The starting design is a 66-residue minibinder that lays its second helix against a helix of the target, a bacterial DUF5678 domain-containing protein, while its first strand runs beside the target's C-terminal stretch.

Target sequence: MKWESIRQQYPNKWVLLEAIDAYSTDGRRIINKSSVVNYFNDSKEALTEYKELHKNAPDRELYVVHTSKQDLHVVERKWLGIRV

Starting binder: NPFPFVLFADVQGRELVVEADSPEEFLRLARARLEGWIAGTDDEIDRDAYENQISIVEEFAAEDAQ

In silico complex, binder last:
């Protein structure tokens, strides 16, 4: 689904999204299409499920966003940890 | 050779950029920045997002420490 469609179907909700069609440009992540994994009224419930899914499958591209946000703008999350 | 710890994130339209030489310094800087944002906002949705971001940063640092 596109972000505008997600906002219409899930008004005033915290949504847990998985990116389906996304690309990176100049340190920004452009998300063209997402799937709604779940939705919540409570931000802490959304965070709890995000952490569980991330821990079990770290490679999934997941986001927690509130649908009051008009634009889905995501800065690319890079963790450039040091591994010796 | 080692890269610094770097985070770029967008939290409710506000850009979070943190660079640090260690996971401990990274956590300290990121938490301090987000706590300042929490204190400076009257928007409950933004505050919740900032608080959630602290928890996410703590999770990322814990994963990298392993």
């Amino acid at each position: 689904m596109k972000w505008e469609s997600i906002r219409q179907q899930y008004p005033n909700k915290w949504v847990l999204l998985e990116a389906i069609d996304a690309y990176s440009t100049d340190g920004r992540r452009i998300i063209n299409k997402s799937s709604v994994v779940n939705y919540f009224n409570d931000s802490k419930e959304a965070l709890t499920e995000y952490k569980e899914l991330h821990k079990n499958a770290p490679d999934r591209e997941l986001y927690v966003v509130h649908t009051s946000k008009q634009d889905l703008h995501v800065v690319e999350r890079k963790w450039l940890g040091i591994r010796v | 050779n080692p890269f610094p710890f770097v985070l770029f994130a967008d939290v409710q339209g506000r850009e979070l950029v943190v660079e640090a030489d260690s996971p401990e310094e990274f956590l300290r800087l990121a938490r301090a920045r987000l706590e300042g944002w929490i204190a400076g906002t009257d928007d409950e949705i933004d505050r919740d997002a900032y608080e959630n971001q602290i928890s996410i940063v703590e999770e990322f640092a814990a994963e990298d420490a392993q």

Along the binder's second helix, I45 and D48 meet the target's W14, N52 and I56 rest on its L47, and F60 and E63 reach its H54. Nearby, binder residues F5, F26 and D64 gather around the target's W79. All structures here are computer models, and every effect on binding is predicted from them, not measured.

The first candidate is F5Y, and it is predicted to bind about as well as the start, our running best. On the first strand, phenylalanine lies against target W79, whereas tyrosine only grazes G81. Binder A49 picks up target W14 elsewhere, with no net benefit, so F5 stays.

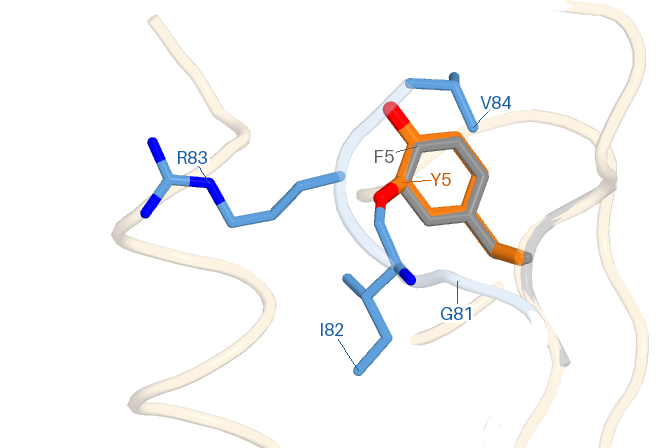
F5Y near target G81, I82, R83 and V84, with the old binder laid onto the new pose, the old side chain gray, the new one orange and target residues blue. Here and below, any dashes link polar atoms that lie close in one sampled model; the discussion ignores those that don't recur across predictions.

The interaction made by the E59R variant is predicted to lose a great deal of strength against the running best. The glutamate, on the second helix, sits just within reach of target K51 and K55, and with arginine the binder cannot be placed reliably. A positive charge beside two lysines is the likely trouble.

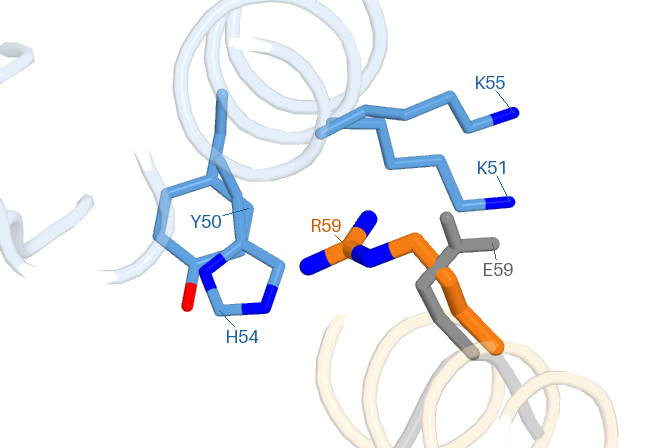
E59R laid onto the earlier design's pose, with target Y50, K51, H54 and K55.

Under D48W, computed binding to the target is severely impaired. This second-helix aspartate fits against target W14 and hydrogen-bonds to S43. The variant has no dependable pose, but tryptophan could not accept that bond and is probably too bulky for the site.

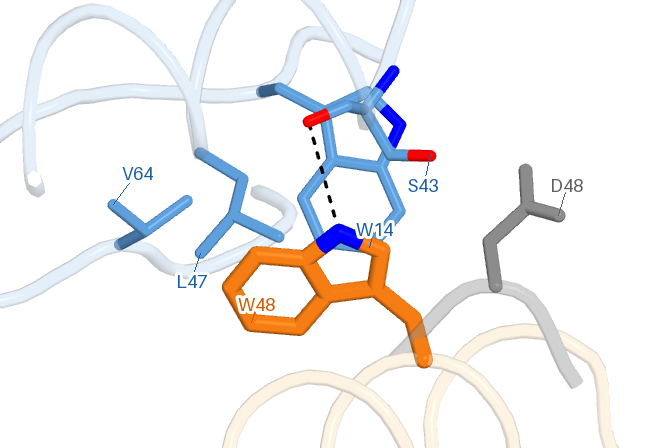
D48W with target W14, S43, L47 and V64.

Set F8I against the running best, and the two are expected to bind alike. Either side chain reaches from the first strand to target V75, so that contact seems not to need a ring. The mutation is not kept.

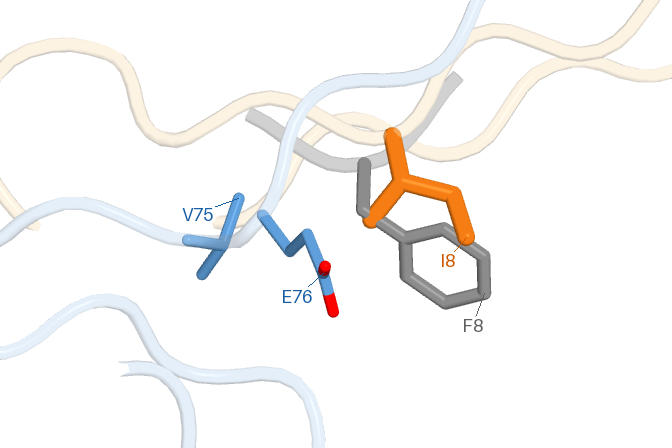
F8I with target V75 and E76.

The D64M variant roughly keeps the predicted strength of the running best. At the end of the second helix, methionine still leans on target W79 but gives up the aspartate's hydrogen bond to it. That bond may be worth little, or nonpolar contact may make up for it. D64 stays.

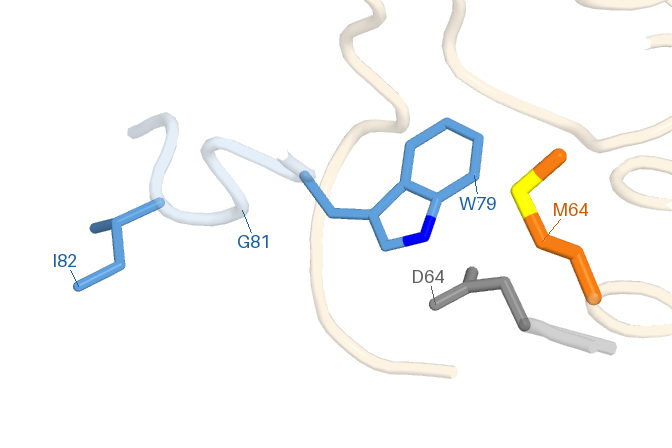
D64M with target W79, G81 and I82.

Binding under I45T is predicted to be impaired. Early in the second helix, isoleucine covers target W14 and H66, and with threonine the model finds no convincing placement. A smaller, more polar side chain presumably covers those rings poorly.

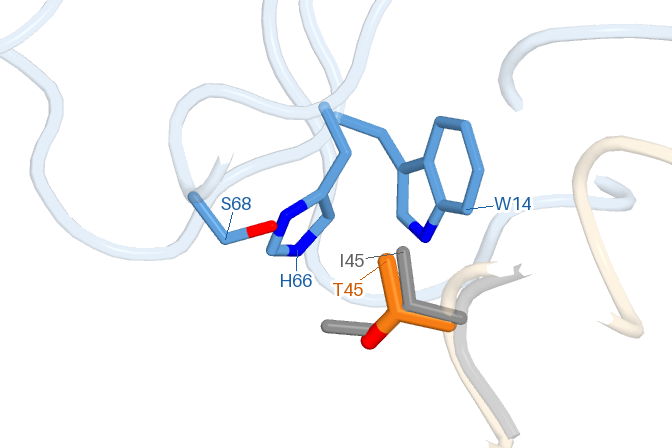
I45T with target W14, H66 and S68.

F3L versus the running best is a predicted tie. The loop phenylalanine only brushes target L80 and I82, and leucine makes no lasting contact. Binder A49 gains target W14 while binder V6 leaves L80, and the start remains the running best.

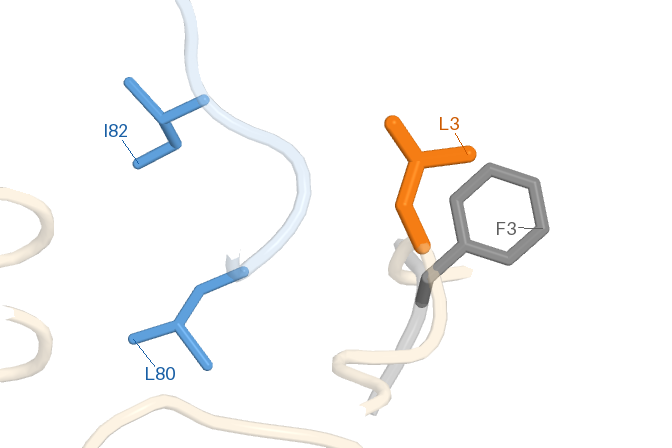
F3L with target L80 and I82.

The interaction made by F60M holds about the same computed strength. This second-helix position trades phenylalanine's contact with target H54 for methionine's with W79, apparently an even exchange, and it is not adopted.

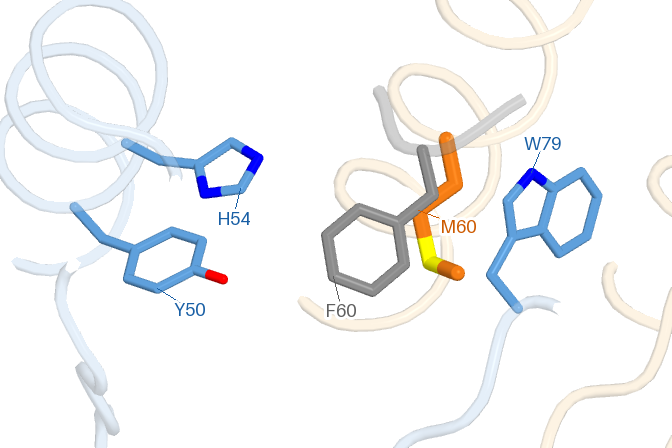
F60M with target Y50, H54 and W79.

With F8R, predicted binding is preserved. Arginine still lies on target V75, plausibly through the nonpolar part of its side chain, and neighbouring binder L7 now meets target R77. The charge is tolerated but not carried forward.

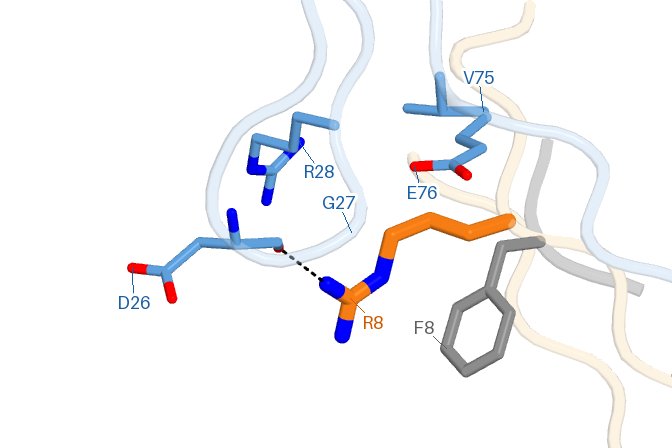
F8R with target D26, G27, R28, V75 and E76.

Compare V6F with the running best, and the modelled binding is much the same. On the first strand, valine touches target L80, whereas phenylalanine turns to W79, which binder F5 and D64 both lose. The new ring seems merely to replace other partners of that tryptophan, so V6 stays.

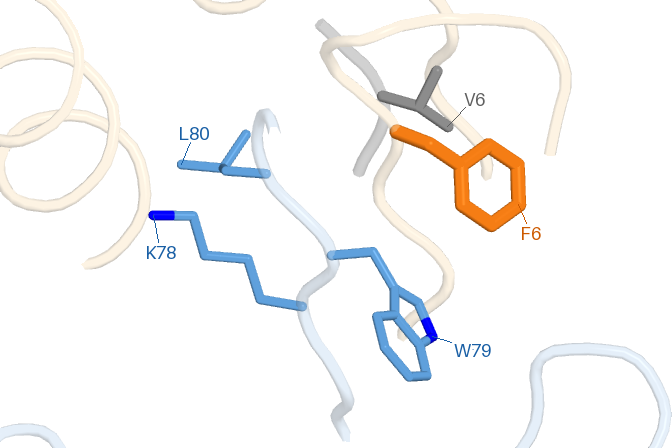
V6F with target K78, W79 and L80.

The Q66R variant is expected to match the running best in strength. Neither glutamine nor arginine at the binder's C-terminus holds any consistent contact with the target. Binder A49 gains target W14 and binder V6 loses L80, and the mutation is set aside.

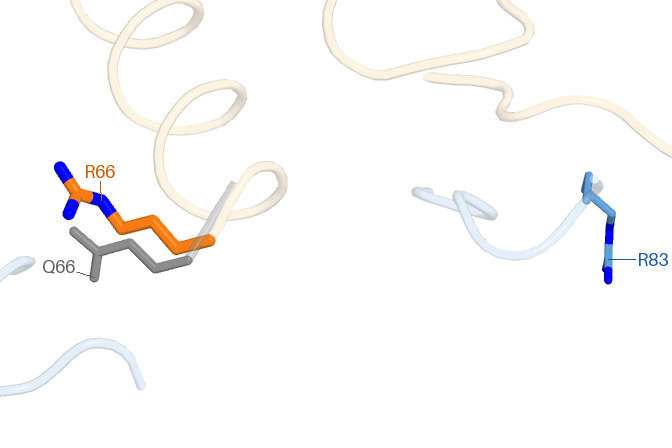
Q66R with target R83.

Binding under E59Y is predicted to be about unchanged. Where glutamate hardly reaches the target's lysines, tyrosine lies against K51 and H54 and hydrogen-bonds to the histidine. Losses elsewhere may cancel this: binder F5 and V6 leave target W79 and L80, and binder D48 loses its bond to S43. The start is still the running best.

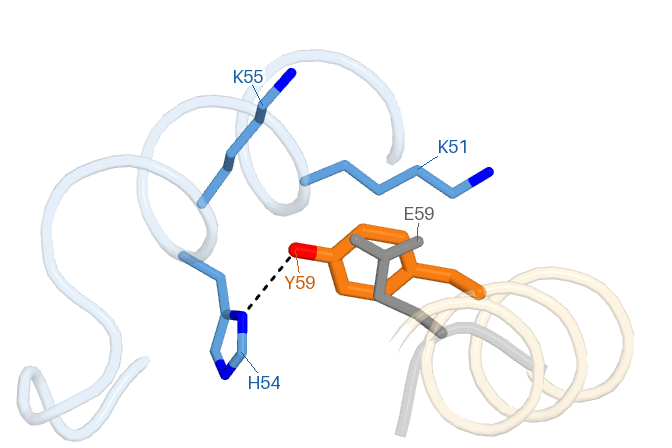
E59Y with target K51, H54 and K55.

Put F26Y beside the running best, and the variant is predicted to bind tighter. This first-helix ring rests on target W79 with or without the hydroxyl, and binder D64 loses its hydrogen bond to that tryptophan. The contacts do not explain the gain. F26Y becomes the running best.

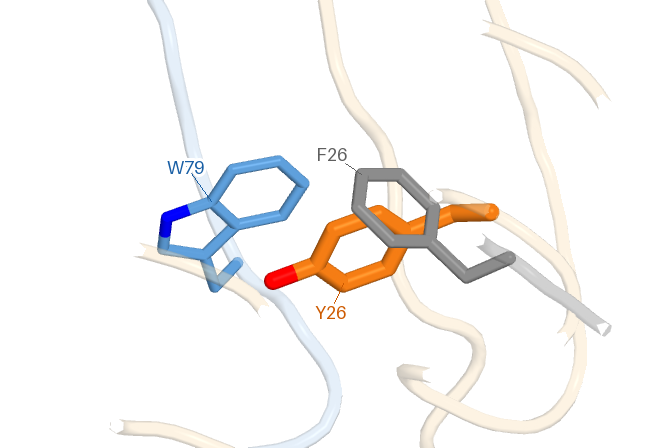
F26Y with target W79.

Adding D48E costs predicted strength against this new running best. Glutamate keeps the aspartate's contacts with target W14 and S43 and even adds a hydrogen bond to W14, but binder N52 loses its bond to the S43 backbone. Taken with D48W, this suggests a site sized for a short side chain, where an extra bond cannot pay for a poorer fit. D48 stays.

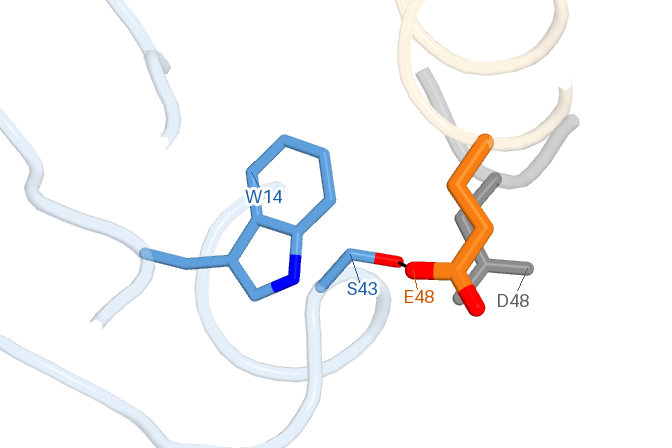
D48E with target W14 and S43.

Under F8R, now on the F26Y background, computed binding is again preserved. Here the phenylalanine sits against target G27 and R28. Arginine keeps G27, loses R28 and makes a main-chain hydrogen bond with the backbone of target E76, which needs no particular side chain. F8 is retained.

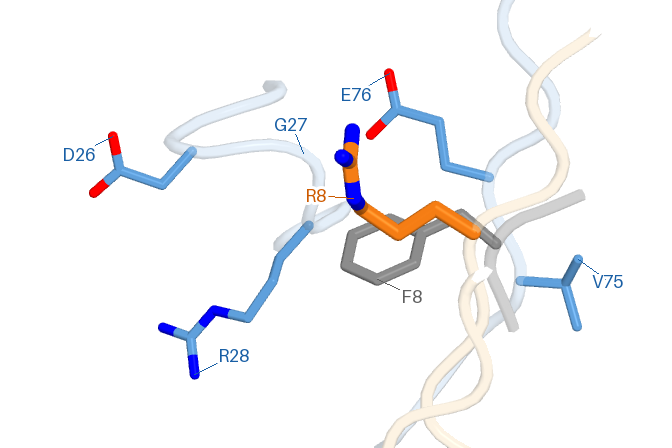
F8R in the F26Y design, with target D26, G27, R28, V75 and E76.

Against the running best, the E59I variant is predicted to bind tighter. In this background glutamate contacts target K51 and H54; isoleucine keeps only K51, and binder I56 slips off target L47. A compact nonpolar group may suit the lysine's hydrocarbon stem, where arginine brings a like charge and the larger tyrosine comes with losses elsewhere, though both of those were tried before F26Y. E59I is carried forward.

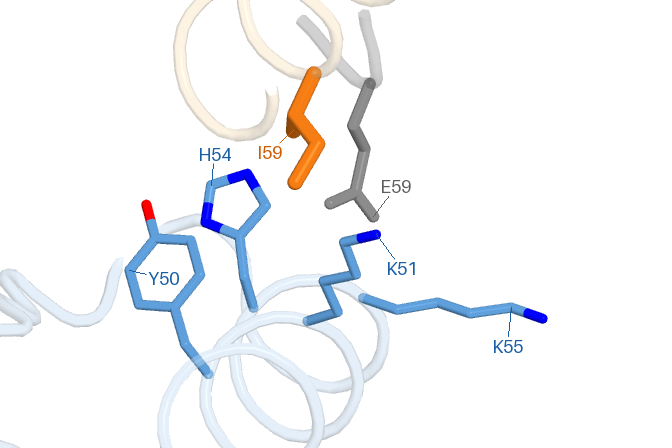
E59I with target Y50, K51, H54 and K55.

The interaction made by the N52I variant gains predicted strength over the running best, F26Y/E59I. In the middle of the second helix, asparagine bonds to the backbone of target S43 and touches L47. Isoleucine gives up the bond and nestles among W14, S43, L47 and V64. Covering this largely hydrophobic patch probably outweighs what goes elsewhere: binder F3 on target G81, binder A9 on target V75, and the salt bridge from binder E51 to target K44. The mutation is kept.

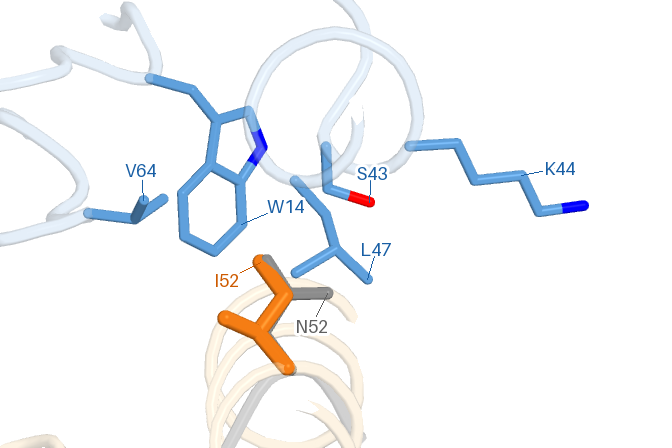
N52I with target W14, S43, K44, L47 and V64.

The best design overall is F26Y/N52I/E59I, which has a confidently modelled interface and is predicted to bind far better than the start.

Final binder: NPFPFVLFADVQGRELVVEADSPEEYLRLARARLEGWIAGTDDEIDRDAYEIQISIVEIFAAEDAQ

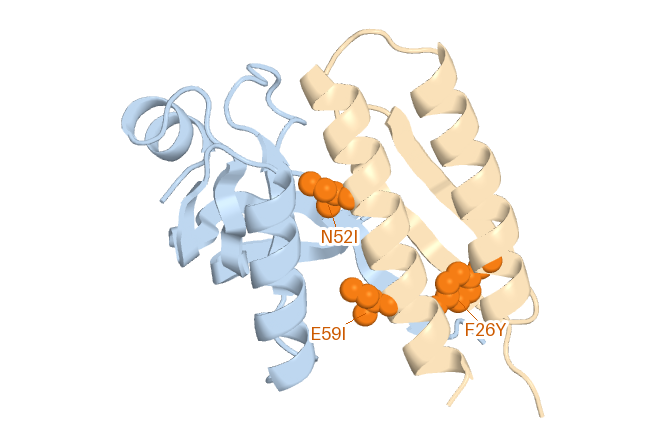
The whole final complex, with the target pale blue, the binder pale orange and the side chains of F26Y/N52I/E59I as orange spheres.

The predictions favor a binder whose second helix carries the interface with a mostly nonpolar face: I45 on target W14 and H66, I52 in the patch formed by target W14, L47 and V64, I56 on target Y50, and I59 against target K51. Polar anchors accompany it, a short aspartate at 48 bonded to target S43 and the untested E63 bonded to target H54. On the binder's strands, D10 and E15 form salt bridges with target R28 in the final model, though neither was varied. Tyrosine is preferred to phenylalanine at binder position 26, for reasons that remain unclear, while the mutations tried at 3, 5, 6, 8, 60, 64 and 66 make little difference. What the predictions disfavor in the binder is a positive charge at 59, a larger side chain at 48, and a small polar one at 45.